Tuning an antibody against the Veg protein

The target is the Veg protein from Bacillota; the sequence shown may be one domain of it. The binder is an antibody Fv, with residues numbered sequentially along each chain.

Target: MEKNRTLASIKRDLEGHVGEKVTLRANGGRKKILVNNGVLEGVYPSIFVVRLESDTQRTVTYSYSDVLTKTVQLYFAG

Starting design: VH: EVKLEESGGGLVQPGGSMKLSCVASGITFSKSFMSWVRQSPEKGLEWVAEIRNKKLDYATHYAASVKGRFTISRDDSKSSVYLQMNNLRPEDTGIYYCTTKRAGGPMPYYWGQGTSLTVSS VL: DIVLTQSPASLAVSLGQRATISCRASESFSSRSGELMNWFQQRPGQPPKLLIYALSSLASGVPARFSGSGSGTDFSLNIHPMEEDDTAMYFCQQILQLPLTFGGGTKLEIK

The two are predicted to dock like this:
Amino acid sequence: MEKNRTLASIKRDLEGHVGEKVTLRANGGRKKILVNNGVLEGVYPSIFVVRLESDTQRTVTYSYSDVLTKTVQLYFAG
Amino acid sequence: EVKLEESGGGLVQPGGSMKLSCVASGITFSKSFMSWVRQSPEKGLEWVAEIRNKKLDYATHYAASVKGRFTISRDDSKSSVYLQMNNLRPEDTGIYYCTTKRAGGPMPYYWGQGTSLTVSS
Amino acid sequence: DIVLTQSPASLAVSLGQRATISCRASESFSSRSGELMNWFQQRPGQPPKLLIYALSSLASGVPARFSGSGSGTDFSLNIHPMEEDDTAMYFCQQILQLPLTFGGGTKLEIK
Repeated sequence: MEKNRTLASIKRDLEGHVGEKVTLRANGGRKKILVNNGVLEGVYPSIFVVRLESDTQRTVTYSYSDVLTKTVQLYFAG
Repeated sequence: EVKLEESGGGLVQPGGSMKLSCVASGITFSKSFMSWVRQSPEKGLEWVAEIRNKKLDYATHYAASVKGRFTISRDDSKSSVYLQMNNLRPEDTGIYYCTTKRAGGPMPYYWGQGTSLTVSS
Repeated sequence: DIVLTQSPASLAVSLGQRATISCRASESFSSRSGELMNWFQQRPGQPPKLLIYALSSLASGVPARFSGSGSGTDFSLNIHPMEEDDTAMYFCQQILQLPLTFGGGTKLEIK
């Protein structure tokens, strides 16, 4: 049986993955799909933070509603 | 209770080397990310380096001012993190704090008491 | 690098009054990224101690008279009412990107 997804359940699920490698697939606007590899670095009250594996180690942030609406999709290797 | 205890500081001449140690207790060290932050009157608080856990291949990151001169490392069996500092300069003078950024939630930094480094002729 | 500029550098506040410390970022945080601002308290002779994380959340054991707020480039720490134990240095910190950076500090004391 598939889990019902709520903002709270998404946040709780992500909390279990903090410190793990993640692949993000996100709608970048203007029909662009952005694929980024990084580390799920933190899960905060309204957002989560992925630190990109790029040279600059920049962060990107998304809301839990972005996950719910599939504006961003997260894939964990482990 | 979480405890971070730094050691290894002291007086050193410019161009010299020093190795700092930090022993942690009260955390799951092998899953933790570890960092060093230093403090001086001139520059305030400065992040220096971090080392991630085994799952992330112990990846390291450094502030530009220390890259190439400092090496962060860890020994999970001893719950310890280290900072090897080479080619020291007067601007490296300060109090060095061991800190942790835990994997597994939004939860807080823990700081050690600090160890003092003075780089002077 | 994101530069955090705190003001004032020093502040004296009477017991029971409100203290406000400002932190201005050199780059705008998005509304969501505003949660990537922390505040630390450092009493004389002690290491820094986490006071506020995620913009406005109190760290464990921190009394409700501390509050944090802000967005964009402008962030603040409020202390009301001011108490004797609040004499300390206060630092903001961003965790939006590496290198992690701190504000220059604000010395707060009783008038």

The site consists mostly of strands and loops. It includes Val18 to Lys21, Val39 to Arg51 and Thr56 to Asp66, stretches that mix charged, polar and hydrophobic side chains. Every structure and every effect on binding here is a computational prediction, and none has been measured.

Is predicted binding better after heavy-chain L56R, D57T and P106G, or not?

Result: Not better. It is predicted to be worse than the starting design, our running best. In CDR-H2, Leu56 rests against the target's Lys21 and Val39, while Asp57 forms a salt bridge with Lys21. Pro106 in CDR-H3 lies against the target's Tyr44. The variant cannot be placed reliably, but trading a negative charge for a positive one near Lys21 is a plausible cost.

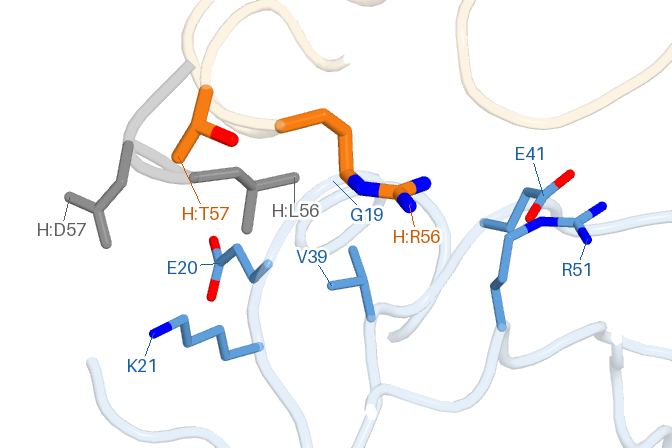
Heavy-chain L56R and D57T near the target's Glu20, Lys21 and Val39, with old side chains gray, new ones orange and target residues blue. These views use one predicted model apiece and draw its polar contacts as dashes; the description keeps to bonds found in a majority of the models.

How would you characterise the binding outcome of light-chain L36R?

Result: Greatly impaired binding is predicted. Leu36 in CDR-L1 sits against the target's Val49 and Thr61, and with arginine the model finds no dependable arrangement. This replacement comes alone, so the loss belongs to it. A long, charged side chain probably suits this uncharged strand surface poorly.

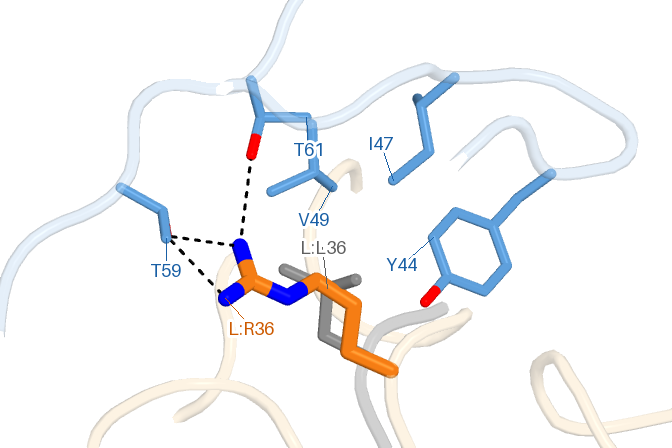
Light-chain L36R beside the target's Ile47, Val49 and Thr61.

What consequence do light-chain S57M and L98E have for binding?

Result: Predicted binding becomes much weaker, and the binder's position is uncertain. Ser57 in CDR-L2 only grazes the target's Pro45, whereas Leu98 in CDR-L3 lies against Arg51 and Gln57. Glutamate might seem a natural partner for Arg51, but it sacrifices hydrophobic packing. Either replacement could be responsible.

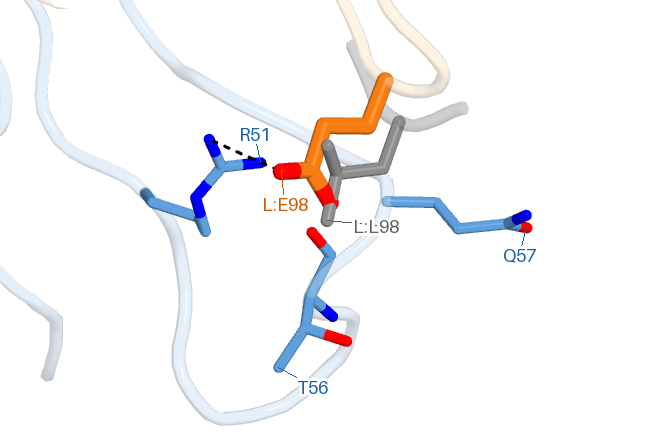
Light-chain L98E near the target's Arg51, Thr56 and Gln57.

With heavy-chain F33R and G104H and light-chain L98I, does the binder hold on as well as before?

Result: No, it is predicted to hold on less well. Phe33 in CDR-H1 brushes the target's Gly19, and Gly104 in CDR-H3 brushes Val18. The step removes an aromatic ring, adds bulk at a glycine and moves the branch point of the Leu98 side chain. With no trustworthy complex, the contacts cannot say which matters.

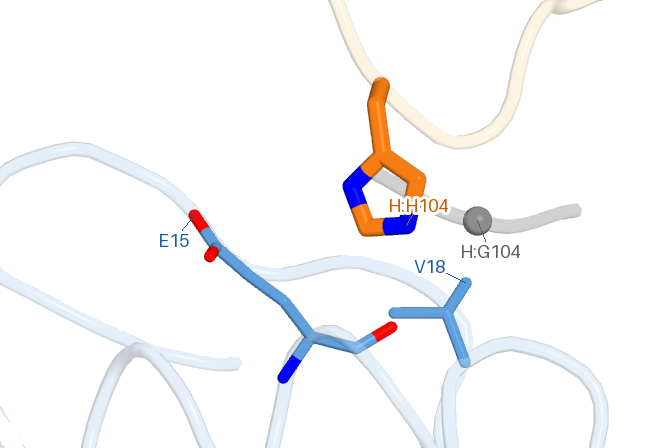
Heavy-chain G104H near the target's Glu15 and Val18, with the variant laid onto the earlier pose.

Should the light-chain R32Y, E35V and Q97P variant be considered a downgrade or an upgrade?

Result: A large predicted downgrade, without a settled binding mode. In CDR-L1, Arg32 pairs with the target's Asp66 and Glu35 leans on Ile47; Gln97 in CDR-L3 just reaches Arg51. Tyrosine cannot keep the salt bridge, and proline restricts the backbone, so there is more than one likely cause.

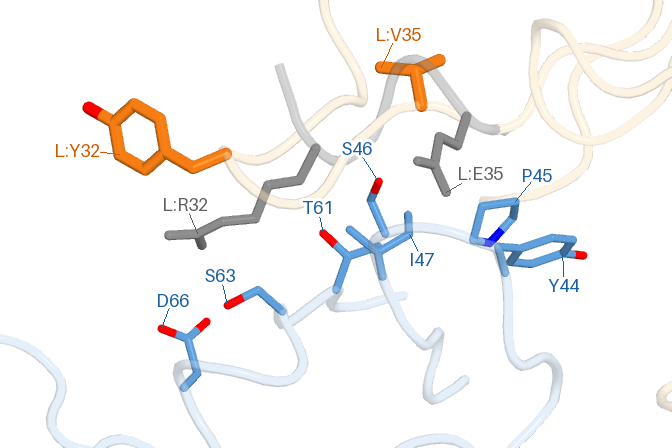
Light-chain R32Y and E35V near the target's Ile47 and Asp66, with the variant laid onto the earlier pose.

Do heavy-chain R52H and K101N with light-chain E35H damage the interface or help it?

Result: Predicted binding suffers heavily, and the model cannot place the binder with confidence. Replacing Arg52 in CDR-H2 could ease repulsion from the target's Arg51. However, Lys101 in CDR-H3 gives up its salt bridge to the target's Glu41, and the side chain against Ile47 changes too. Any relief seems to be outweighed.

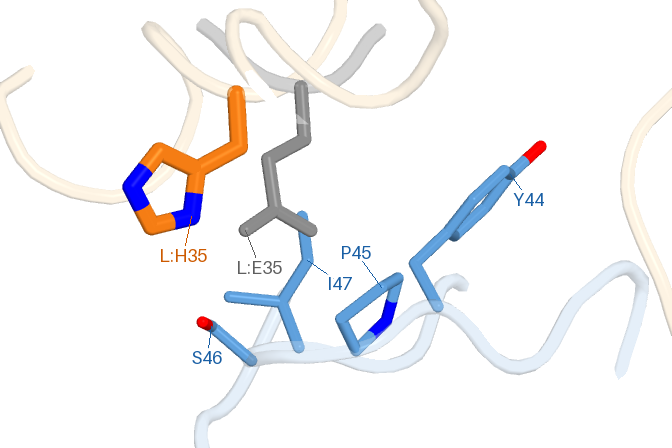
Light-chain E35H beside the target's loop from Tyr44 to Ile47.

Is predicted binding better after heavy-chain K101R and light-chain A54V and I95S, or not?

Result: Not better. It is computed to be far worse, with no reliable structure. Arginine preserves the charge that Lys101 offers the target's Glu41. Ala54 in CDR-L2 fits against the target's Tyr44, where valine may crowd the ring, and Ile95 in CDR-L3 hydrogen-bonds to Arg51 through its backbone. The effects cannot be separated.

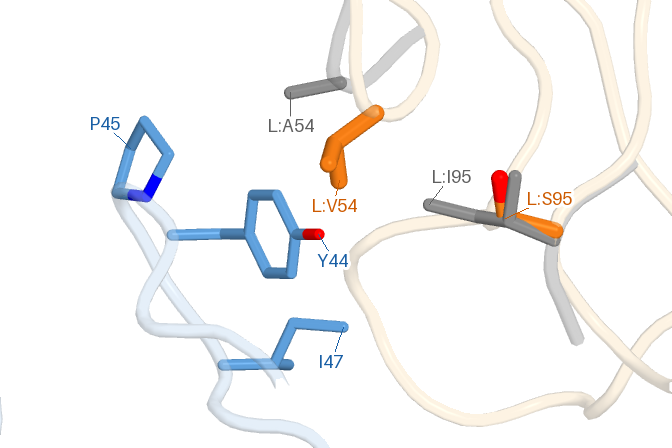
Light-chain A54V and I95S near the target's Tyr44, Pro45 and Ile47.

How would you characterise the binding outcome of heavy-chain G105R with light-chain I95L?

Result: Predicted binding is about unchanged, so the starting design stays. Gly105 in CDR-H3 skims the target's Val18 and Val43; arginine reaches Glu15 instead. Leu95 lacks the earlier bond to the target's Arg51 and only grazes Tyr44. The binder shifts, moving heavy-chain Leu56 from Lys21 and Val39 to Gly19 and letting heavy-chain Lys55 bond to the Val18 backbone. Gains and losses appear to cancel.

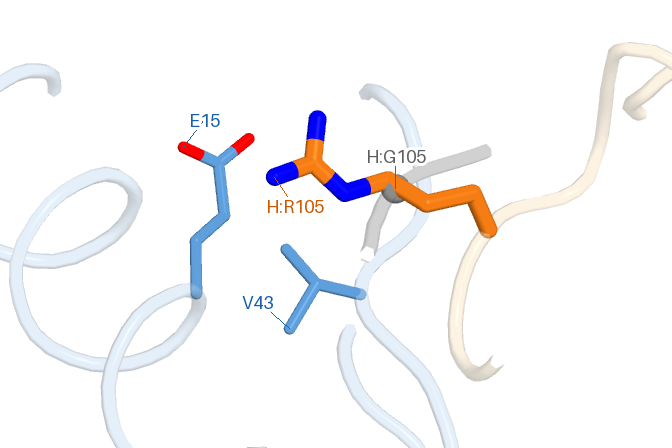
Heavy-chain G105R near the target's Glu15 and Val43, with the old binder laid onto the new pose.

What consequence does heavy-chain F33W have for binding?

Result: Predicted binding becomes stronger, and this is now the running best. Phenylalanine hardly reaches the target's Gly19, but tryptophan covers both Gly19 and Glu41. Glycine has no side chain, so the larger ring probably fills room left open above the strand. In the light chain, Leu98 gains a backbone hydrogen bond with the target's Gln57, while Ile95 loses its bond to Arg51.

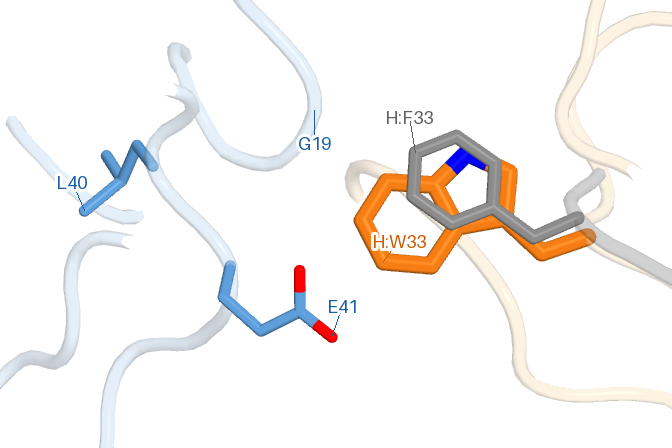
Heavy-chain F33W beside the target's Gly19, Leu40 and Glu41.

With light-chain E35F and L100Y, does the binder hold on as well as before?

Result: Yes, and it is predicted to hold on better, so both are carried forward. In the Trp33 design, Glu35 lies along the target's Pro45 to Ile47 and hydrogen-bonds to Ser46. Phenylalanine drops those bonds but keeps a hydrophobic face on Ser46 and Ile47. Leu100 in CDR-L3 has no lasting contact, whereas tyrosine's hydroxyl can reach the target, bonding to Glu41 and Arg51. Heavy-chain Glu50 also gains a salt bridge with Arg51, though some light-chain packing on the Tyr44 loop is lost. Neither replacement can take sole credit.

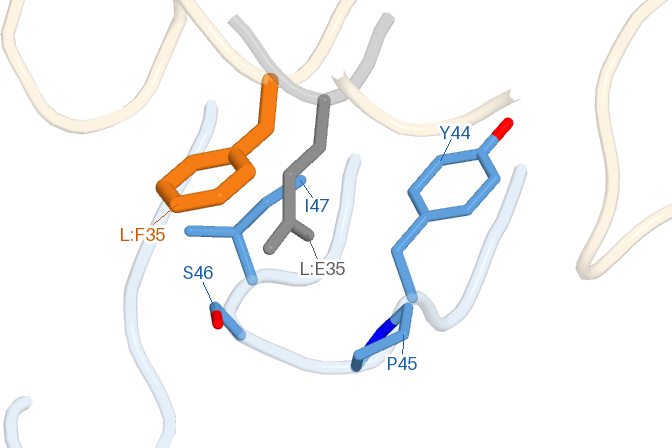
Light-chain E35F beside the target's Pro45, Ser46 and Ile47.

Should the heavy-chain W33F and light-chain L96T variant be considered a downgrade or an upgrade?

Result: A large predicted downgrade, leaving the binding mode unclear. The step removes the tryptophan that now spans the target's Gly19, Val39 and Glu41, undoing an earlier gain. Leu96 in CDR-L3 bonds through its backbone to the target's Thr59, and threonine, which branches close to the backbone, may disturb that geometry.

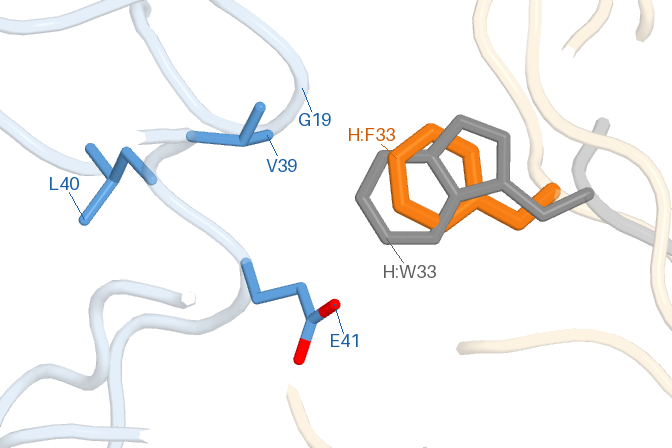
Heavy-chain W33F beside the target's Gly19, Val39 and Glu41.

Do heavy-chain K55A and M107E with light-chain F35R damage the interface or help it?

Result: Predicted binding suffers badly. Lys55 in CDR-H2 forms a salt bridge with the target's Glu20; alanine loses it and merely brushes Lys21. At position 107 in CDR-H3, neither methionine nor glutamate makes steady contact. Arg35 still touches the target's Ile47 and bonds to Ser46, but the lost charge pair and aromatic ring probably count for more.

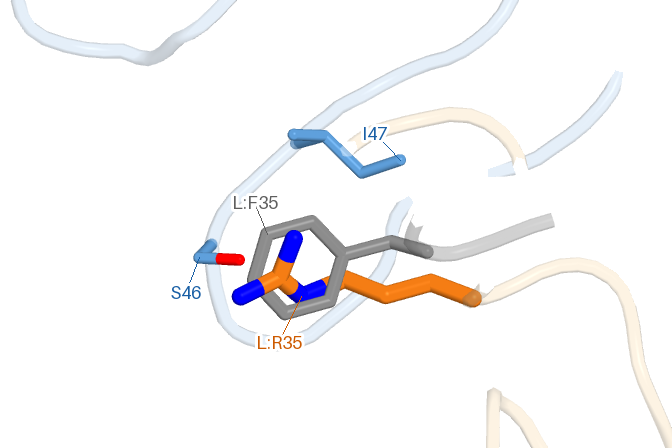
Light-chain F35R beside the target's Ser46 and Ile47.

Is predicted binding better after heavy-chain G104L and light-chain Y53P and Y100E, or not?

Result: Not better. The prediction is far worse. Framework Tyr53 rests on the target's Tyr44 and Pro45, and Tyr100 bonds to Glu41 and Arg51; neither replacement keeps a steady contact. Gly104 lies lightly along the target's Val18 and Gly42 to Tyr44, while leucine meets Glu15. The binder shifts, pulling heavy-chain Trp33 off Gly19 and heavy-chain Glu50 off Arg51. The damage is probably shared.

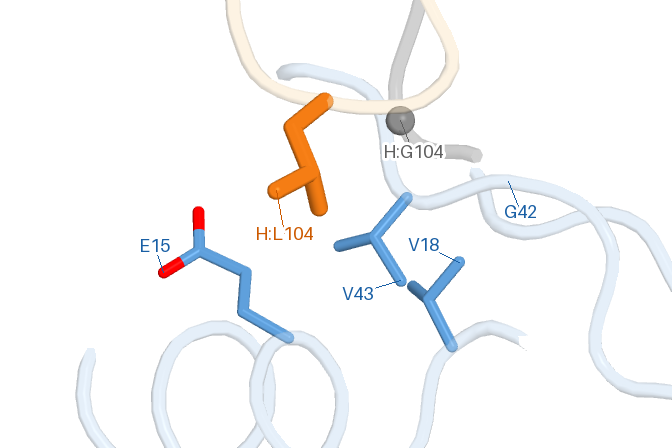
Heavy-chain G104L near the target's Glu15, Val18 and Val43.

How would you characterise the binding outcome of heavy-chain D57N and G104R with light-chain F35G?

Result: Severely impaired binding is predicted. Asparagine resembles Asp57 in shape but lacks its charge, and the salt bridge with the target's Lys21 fades to a faint touch. Gly35 has no ring to lay on the target's Ser46 and Ile47. Arg104 reaches Glu15, apparently without making up for these losses, and heavy-chain Lys101 parts from Glu41.

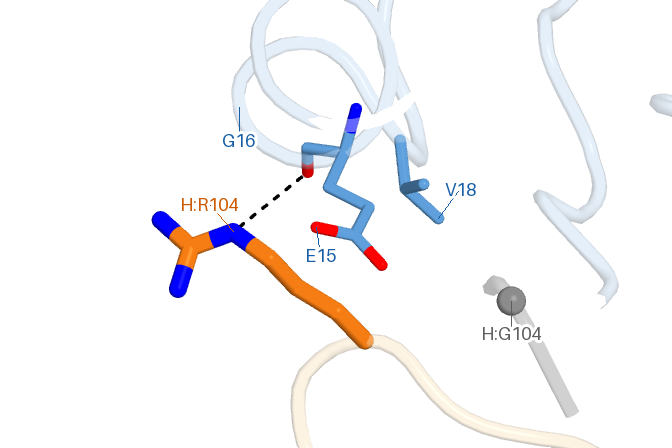
Heavy-chain G104R near the target's Glu15, Gly16 and Val18, with the old binder laid onto the new pose.

What consequence does light-chain F35R alone have for binding?

Result: Predicted binding becomes weaker. Arginine keeps contact with the target's Ile47 but leaves Ser46, and heavy-chain Arg52 and Lys101 both lose salt bridges with Glu41. A flat ring seems to seat this loop better than a flexible, charged chain. The drop is smaller than when K55A and M107E accompany it, suggesting that the pair carries a further cost there.

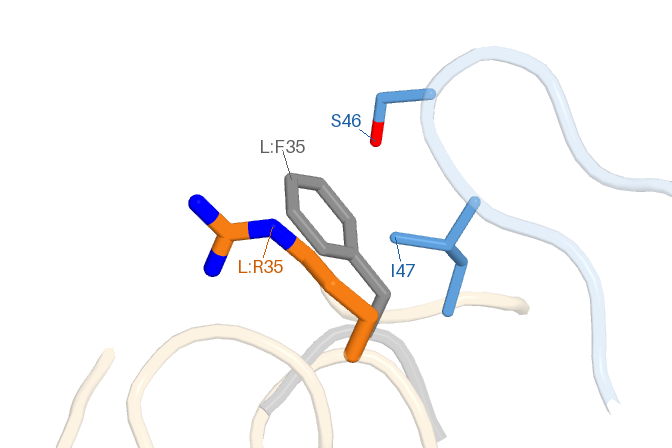
Light-chain F35R, on its own, beside the target's Ser46 and Ile47.

With heavy-chain M107E and light-chain G34S and A59E, does the binder hold on as well as before?

Result: Yes, and even better by prediction, so all three are kept. Unlike methionine, Glu107 here lies against the target's Tyr44 and hydrogen-bonds to it. Light-chain positions 34 in CDR-L1 and 59 in CDR-L2 make no steady contact before or after. Heavy-chain His61 leaves the target's Thr56, and Lys101 leaves Glu41. Glu107 is the most visible explanation, but it is not isolated, and it makes no such contact alongside K55A and F35R.

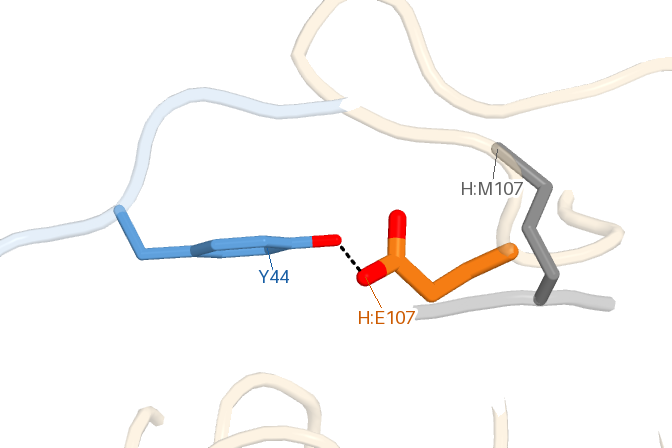
Heavy-chain M107E beside the target's Tyr44.

This design is the best overall, predicted to bind far better than the start, with moderate confidence in its interface. It carries heavy-chain F33W and M107E and light-chain G34S, E35F, A59E and L100Y.

Final design: VH: EVKLEESGGGLVQPGGSMKLSCVASGITFSKSWMSWVRQSPEKGLEWVAEIRNKKLDYATHYAASVKGRFTISRDDSKSSVYLQMNNLRPEDTGIYYCTTKRAGGPEPYYWGQGTSLTVSS VL: DIVLTQSPASLAVSLGQRATISCRASESFSSRSSFLMNWFQQRPGQPPKLLIYALSSLESGVPARFSGSGSGTDFSLNIHPMEEDDTAMYFCQQILQLPYTFGGGTKLEIK

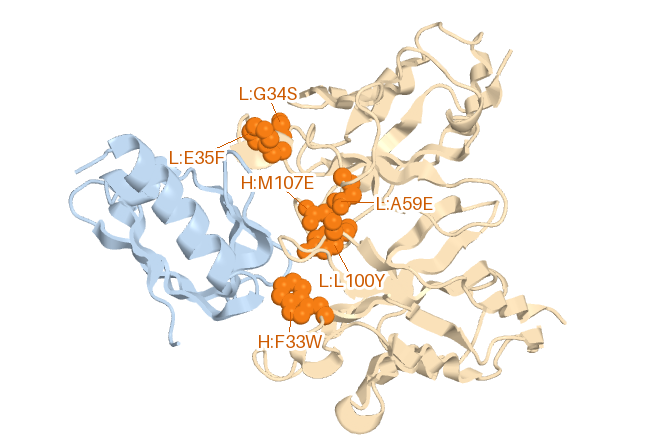
The whole final complex, with the target pale blue, the binder pale orange and side chains that differ from the start as orange spheres.

What does this target want from a binder? The clearest predictions, from single replacements, favor tryptophan at heavy-chain 33 over the target's Gly19, Val39 and Glu41, and phenylalanine and leucine at light-chain 35 and 36 against the stretch from Tyr44 to Val49. Arginine is disfavored at both light-chain positions.

Less directly, they favor hydrogen-bonding side chains at light-chain Tyr100, facing the target's Glu41 and Arg51, and heavy-chain Glu107, facing Tyr44. Light-chain Tyr53 and Ala54 also cover Tyr44, while light-chain Leu96 and Leu98 hold Thr59, Gln57 and Arg51 through backbone bonds and packing. Complementary charges complete the interface: heavy-chain Arg52, Lys55 and Asp57 meet the target's Glu41, Glu20 and Lys21, and light-chain Arg32 meets Asp66.

Although the evidence comes from combined replacements, the predictions argue against removing those charges, stripping away the aromatic rings, or adding bulk at heavy-chain Gly104, whose backbone bonds to the target's Val43 in the final model.